Our starting design is a 66-residue minibinder aimed at a putative TetR transcriptional regulator from an unclassified Hyphomicrobium. Every structure and every verdict on binding here comes from computation, with no experiment behind it.

Target: MRRKQKIHVSKRDAIMDAAADLFVSHGYDGASMEIIAEAADVSRQTIYNQFESKEALFRAIIDNLVDEFLAPLAKASRRVSVRETLIAFAEHTLDLLVQPKFVGLYRLTLTETTRFPDFGPSVYEAGALRAQETVALYLREQAQSGNLELADPFLAAGQFMALVGRDTELKALFGVESHLSSQEMRRRAKAGVDVFLKAYGTRGVVLPSRVPKTARRSLRLR

Starting binder: MIYFKNFSRAFSKMFRYFRDNGNDDDDDMDEFFLAYIKLLDARYKGKVDDEEAAKLLLEKAEKLLK

The predicted pose of the binder on its target:
């Protein structure tokens, strides 16, 4: 009989969590590697062993945030429909979009981009681009399985992300909205996903026939 | 025991930990995802809050890790 494992926070994760909080509260310049190491309760040697630079640490934080958003799609169950999977992902995304850490880091990346010439492109590539590529991969898999019809999975992924999160993201960034009830998250998720599936879902996903399949095939004009 | 205020963040951290430290077994990941889907529905229905959902998901994840 195997011993039960307990989930714990790694040293690397503790450093990234402390750094993210400090970047939000002190800005990029105000959060030195030394201050971060102190906040994470690690030595200077330990933080530099994990991250070569503050820039590498910041990129790792962005990579980790994107992984947090994408978790429901990274290994989605085959026993869950495309509709249910997309609703769960959308609900998950909406919940994260309003979190103070995400909002703070998003604002920070937008305001600091001109001060570091490679910062904007690097953050975009690690963040939004990777997110859109990952969603596109999932959508392509669903198209290959016959659940969706897509000409351009990357474009469709961008459209999906906009349908689900654009309005909430904007409200969060401007401080208009800092909380969503579970009912409102589900309502917005369903609405965005249902619009998406009207555009990209195959006939069996969007509008199930009330006519038997054999009769439905004889009625199709193709 | 790890404490989480937000269920969605809890799911993502457990997912990453489970993937990195457990077997990348499709059946175990399916079971974990199905538990997540059920808990999202329970939260929507008001049967659990974020903390309760996170605790229940953690229990499931730790059983799957063996």
């Amino acid at each position: 009989m195997r011993r039960k494992q307990k989930i714990h926070v790694s040293k690397r994760d503790a450093i990234m969590d402390a750094a993210a909080d400090l970047f939000v509260s002190h800005g990029y310049d105000g959060a030195s590697m030394e201050i971060i190491a102190e906040a994470a309760d690690v030595s200077r040697q330990t933080i530099y062993n994990q991250f070569e630079s503050k820039e590498a640490l910041f990129r790792a934080i962005i990579d980790n945030l994107v992984d947090e958003f994408l978790a429901p799609l990274a290994k989605a169950s085959r026993r869950v429909s495309v509709r249910e999977t997309l609703i769960a992902f959308a609900e998950h995304t909406l919940d994260l979009l309003v979190q103070p850490k995400f909002v703070g880091l998003y604002r920070l990346t937008l305001t600091e981009t001109t001060r570091f010439p490679d910062f904007g492109p690097s953050v975009y590539e690690a963040g939004a681009l990777r997110a859109q590529e990952t969603v596109a991969l999932y959508l392509r898999e669903q198209a290959q399985s016959g659940n969706l019809e897509l000409a351009d999975p990357f474009l469709a992924a961008g459209q999906f992300m906009a349908l689900v999160g654009r309005d909430t993201e904007l409200k969060a960034l401007f401080g208009v909205e800092s909380h969503l009830s579970s009912q409102e998250m589900r309502r917005r998720a369903k609405a965005g996903v249902d619009v998406f599936l009207k555009a990209y879902g195959t006939r069996g996903v969007v509008l199930p026939s009330r006519v038997p399949k054999t009769a439905r095939r004889s009625l199709r004009l193709r | 025991m790890i404490y989480f205020k937000n269920f969605s963040r809890a799911f993502s951290k457990m997912f990453r930990y489970f993937r990195d430290n457990g077997n990348d077994d499709d059946d175990d990941m399916d079971e974990f995802f199905l538990a997540y889907i059920k808990l999202l529905d329970a939260r929507y229905k008001g049967k659990v809050d974020d903390e309760e959902a996170a605790k229940l998901l953690l229990e499931k994840a730790e059983k799957l890790l063996k």

The binder's first helix lies across target E68, A71, P72 and H92. Its second runs from target K75 past A88 and E91 to R186, while its third helps the first enclose target I7. Each step mutates the current lead, the best design so far, which begins as this one.

## Step 1

With E31→R/L40→N/E62→D, predicted affinity drops sharply. Binder L40 rests against target A88 and E91; asparagine hydrogen-bonds to E91 but gives up that nonpolar packing. The shorter D62 loses target K6 and I7, and R31 finds no steady partner. Binder R43 also loses its salt bridge to target E91.

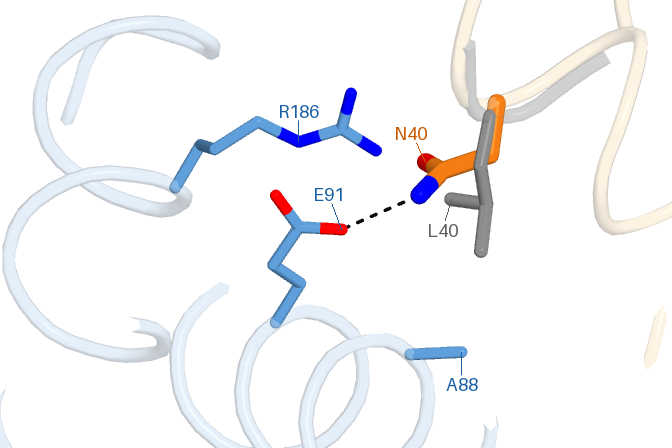
Binder L40→N beside target A88, E91 and R186, with the old side chain gray, the new one orange and the target's residues blue. Only one of the repeated predictions is pictured each time, with dashes for its possible hydrogen bonds; the discussion ignores those that don't recur across predictions.

## Step 2

The D26→Y/R43→N/E62→V variant is predicted to bind far less tightly than the current lead. It has no reliable pose, so we can only reason from the old contacts. Binder D26 pairs with target K75, and R43 with target E91 and D95. Neutral replacements cannot make those salt bridges.

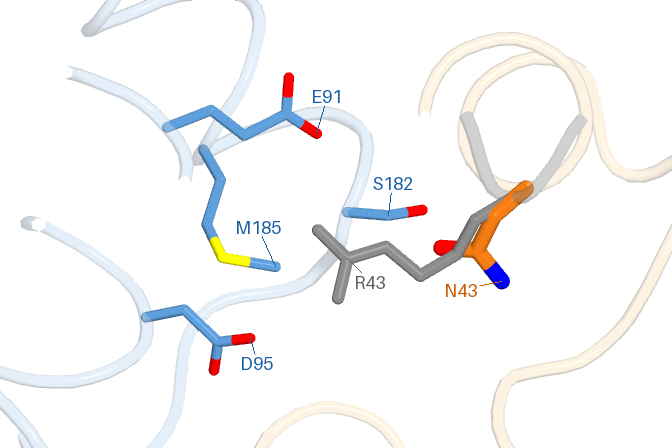
Binder R43→N, overlaid on the earlier pose, near target E91, D95, S182 and M185.

## Step 3

The binder with M29→I/L34→S/Y36→W falls far short of the current lead in predicted binding. Binder M29 leans on target K75, L34 grazes R79 and V80, and Y36 touches P72 and hydrogen-bonds to H92. The variant cannot be placed confidently, leaving the cause unclear.

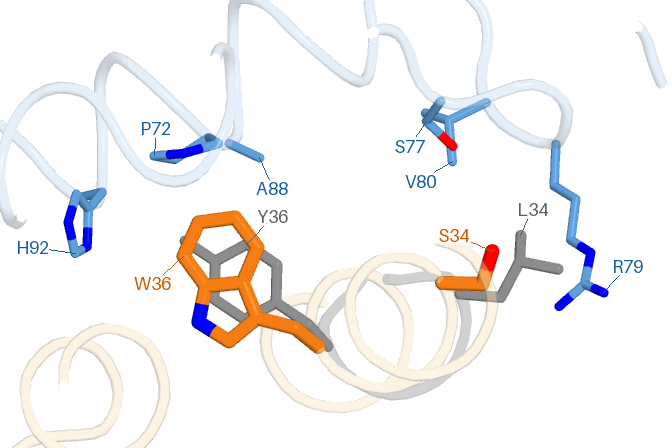
Binder Y36→W and L34→S near target P72, R79, V80 and H92.

## Step 4

After I2→F/K13→M/L40→A, the modelled binder holds on more loosely. F2 loses target I7 and H8, and uncharged M13 loses the salt bridge to target D17. Alanine at binder position 40 hardly reaches the target, suggesting that this spot needs some bulk.

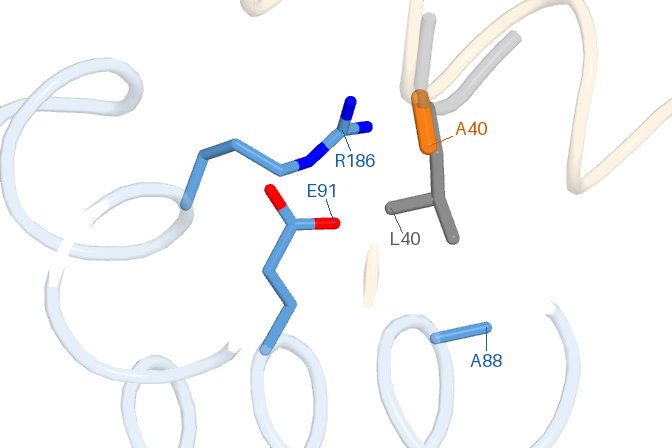
Binder L40→A beside target A88, E91 and R186.

## Step 5

The predicted grip of R16→V/D24→Y/L34→E/K66→V loosens. Binder R16 pairs with target D13 and hydrogen-bonds to N64, and valine can do neither. E34 gains a salt bridge to target R79, apparently too little to compensate. Binder positions 24 and 66 are marginal before and after.

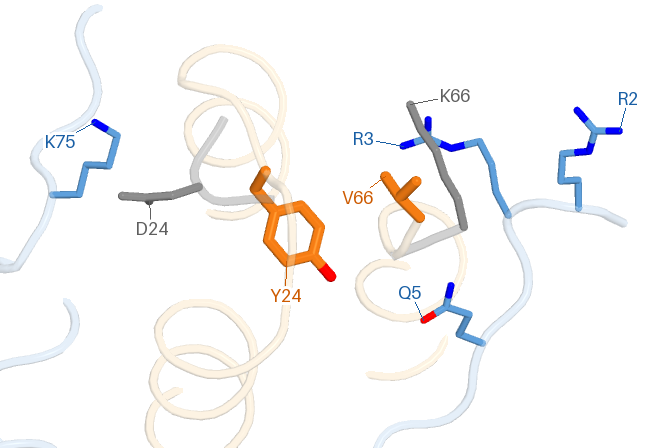
Binder K66→V and D24→Y near target R3, Q5 and K75.

## Step 6

Predicted affinity for S8→R/L40→I/L58→D/L65→V plunges, and no dependable pose emerges. Binder S8 nestles among target H92, D95 and L96, hydrogen-bonding to D95, so arginine may be too large. Binder L58 and L65 both cover target I7, a greasy side chain that would poorly suit aspartate.

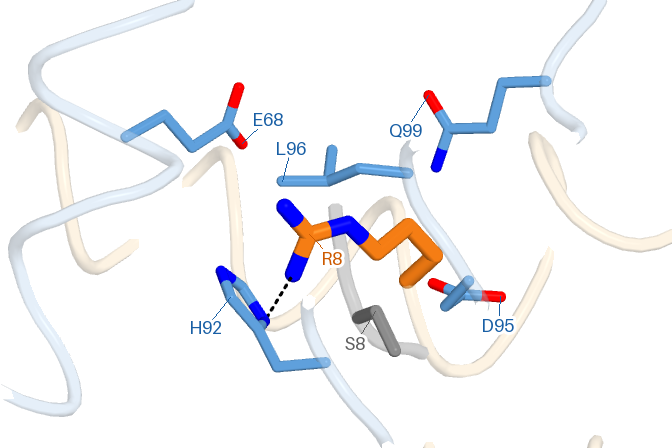
Binder S8→R near target H92, D95 and L96.

## Step 7

The F33→I/L34→Y/R43→N complex is predicted to be much weaker than the current lead's, and its arrangement is uncertain. Binder F33 spreads over target P72, S77 and V80, which isoleucine may be too small to span. Tyrosine adds bulk at the edge, and R43's charge is again gone.

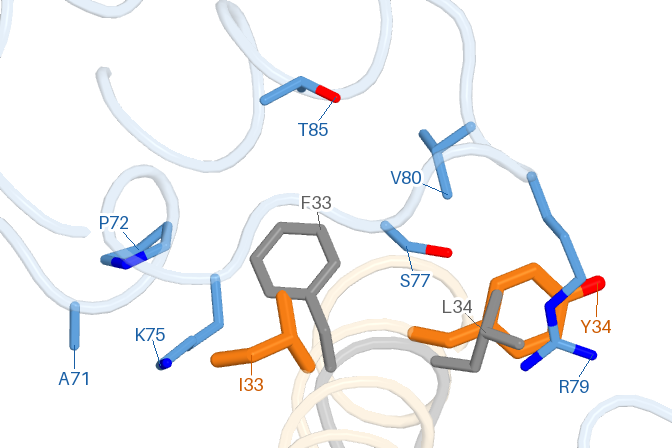
Binder F33→I and L34→Y near target P72, S77, R79 and V80.

## Step 8

The binder with R9→Q/L40→I/E62→R is predicted to underperform the current lead. Q9 removes a positive charge near target K101, but surrenders the salt bridge to E68 and the packing against L96. Branched I40 keeps target A88 and loses E91, while R62 lets go of target K6 and I7.

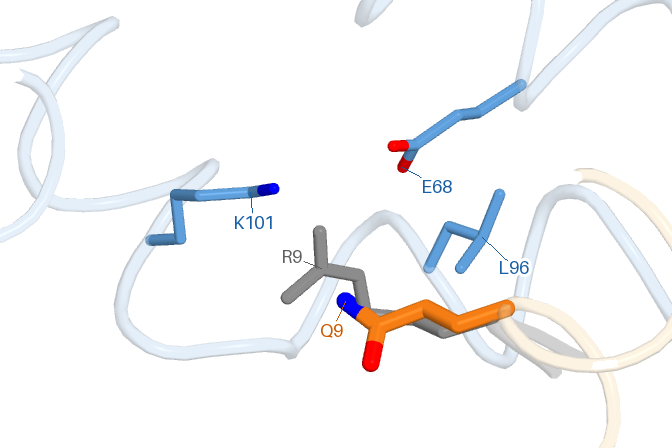
Binder R9→Q beside target E68, L96 and K101.

## Step 9

After R9→W/R16→K/Y36→R/R43→Q, the predicted hold is far looser, with no trustworthy pose. All these binder positions normally make polar contacts, with target E68, D13, H92 and E91 respectively. Glutamine cannot supply R43's charge, though the blame could lie with any of these mutations.

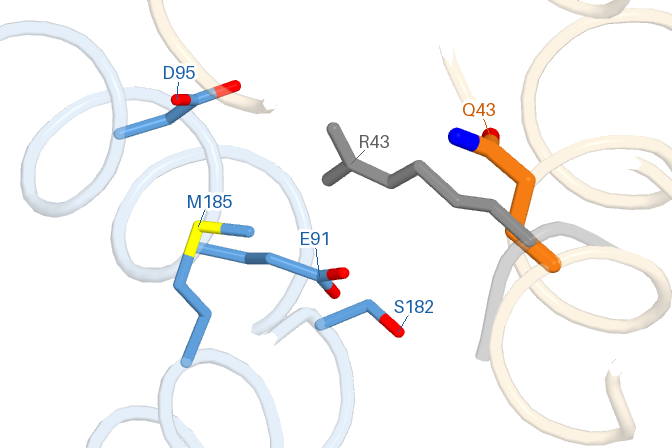
Binder R43→Q, overlaid on the earlier pose, near target E91, D95, S182 and M185.

## Step 10

The computed grip of M14→W/Y17→F/N21→R/L34→I weakens. Binder Y17 hydrogen-bonds to target H8 and the backbone of K6; phenylalanine lacks the hydroxyl and keeps no steady contact, a plausible cause. W14 still touches target I7, I34 reaches target R79, and R21 engages nothing.

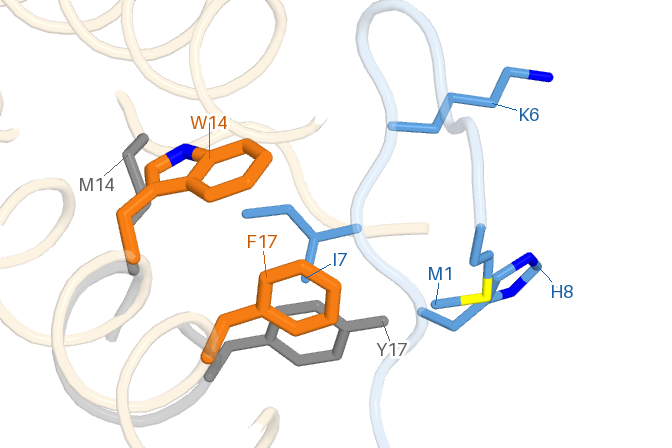
Binder Y17→F and M14→W near target K6, I7 and H8.

## Step 11

Predicted affinity for F7→L/R9→I/F11→Y/E62→L goes up, and this becomes the current lead. I9 trades the salt bridge with target E68 for packing against Q99, and puts no charge near K101. Q9 was neutral too, so the nonpolar shape may matter. L62 gives up a backbone hydrogen bond but offers target I7 a hydrophobic partner. Y11 stays on target A71 and P72, and L7 makes no steady contact. We cannot credit any one mutation.

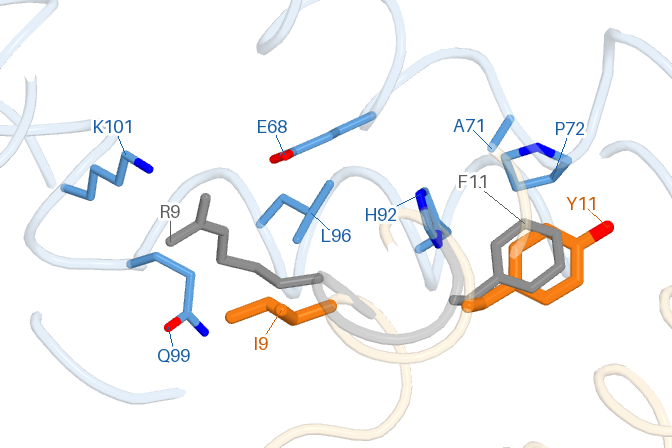
Binder F11→Y and R9→I near target E68, A71, P72, Q99 and K101.

## Step 12

The I2→T/D26→E/Y36→W complex is predicted to be about as tight as the current lead's, so the lead stays. W36 loses the hydrogen bond to target H92 but packs against P72, A88 and H92. T2 and E26 merely brush target I7 and K75. Tryptophan thus seems tolerable here, despite step 3.

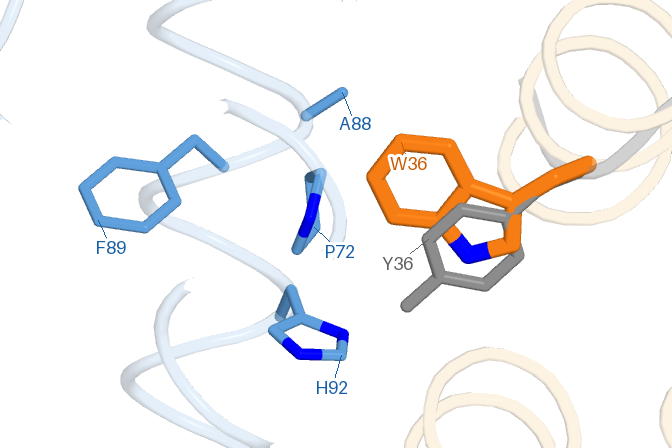
Binder Y36→W among target P72, A88, F89 and H92.

## Step 13

The binder with K13→R/L34→I/K38→E is predicted to outbind the current lead, and replaces it. In the outgoing lead, binder K13 pairs with target E68; R13 pairs with D17 instead, though still near the positive K101. I34 packs against target R79, and E38 has no steady partner. I34 also appeared in step 10's weaker variant, so it guarantees nothing alone.

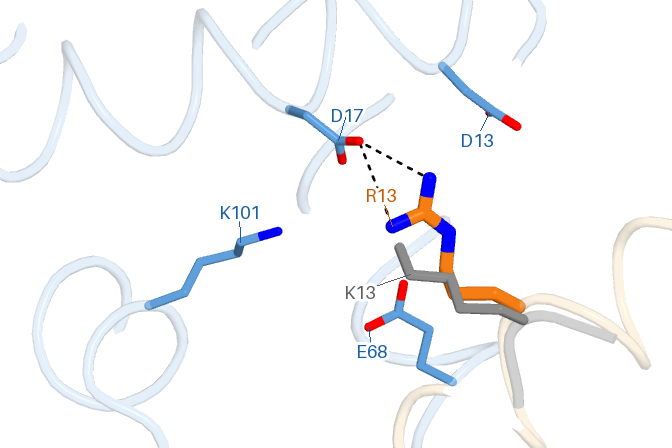
Binder K13→R near target D13, D17, E68 and K101.

## Step 14

After F15→A/N23→L/Y36→K, the modelled hold is much looser. Binder F15 covers target A71, A74 and K75, whereas alanine only skims A71. K36 keeps the contacts with target H92, and position 23 stays unengaged, so the missing phenyl ring is the likeliest explanation.

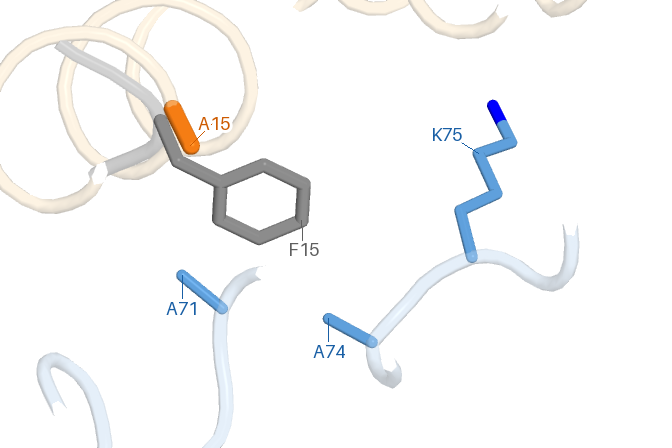
Binder F15→A beside target A71, A74 and K75.

## Step 15

The predicted grip of S8→L/I9→V/R16→E/R43→E slackens drastically, leaving no convincing pose. Both arginines face acids: binder R16 meets target D13 and E68, and R43 meets E91 and D95. Glutamates would probably be repelled. L8 also removes the hydroxyl that bonds to target D95, and V9 shortens the side chain facing target Q99.

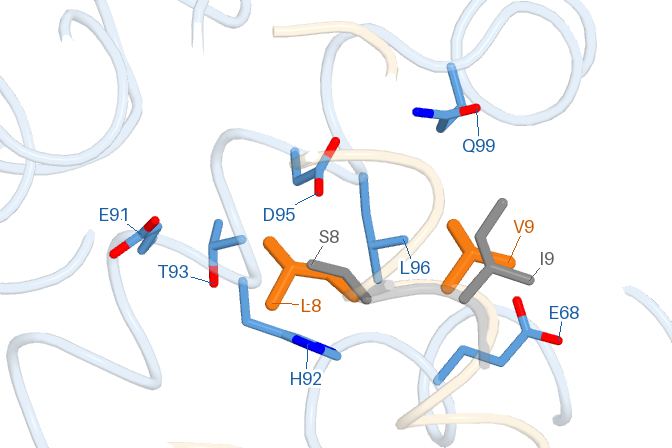
Binder S8→L and I9→V, overlaid on the earlier pose, near target H92, D95, L96 and Q99.

## Step 16

Predicted affinity for D26→E/E31→D/K66→E stays about the same, and the lead is unchanged. E26 loses the salt bridge to target K75 while D31 gains one to target R79, perhaps an even exchange. E66 only grazes target K4.

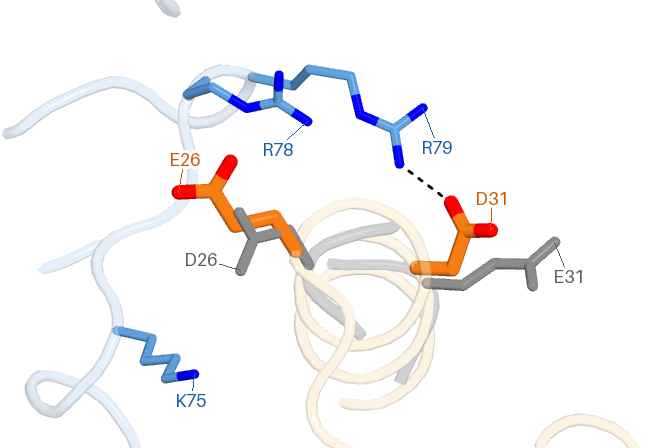
Binder D26→E and E31→D near target K75, R78 and R79.

## What this target wants

The best design comes from step 13. It carries F7→L/R9→I/F11→Y/K13→R/L34→I/K38→E/E62→L, has a confidently modelled interface, and is predicted to bind more tightly than the start.

Final binder: MIYFKNLSIAYSRMFRYFRDNGNDDDDDMDEFFIAYIELLDARYKGKVDDEEAAKLLLEKALKLLK

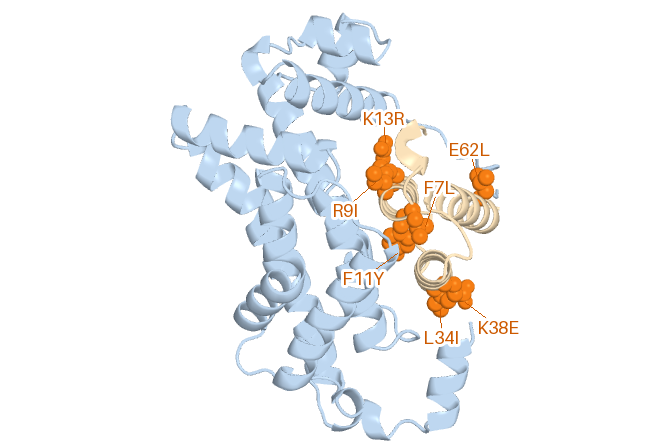
The final complex, with the target pale blue, the binder pale orange and side chains that differ from the start as orange spheres.

Because mutations come in groups, preferences at single positions are inferences. The predictions favor aromatic rings at binder positions 11, 15, 33 and 36, covering the target from A71 to H92, with L40 against target A88 and E91. They favor a small, hydrogen-bonding S8 at target D95, isoleucine at binder position 9, and Y17's hydroxyl on the target backbone at K6. Binder M14, L62 and L65 give target I7 a hydrophobic surround.

They also favor binder arginines at 13, 16 and 43, facing target D17, D13 and E68, and E91 and D95 respectively. The binder's acids near target K75 and R79 appear more adjustable. The changes to avoid, on these predictions, are neutralizing or reversing binder R16 or R43, enlarging S8, shrinking F15 or F33, replacing L40, and removing the hydroxyl from Y17.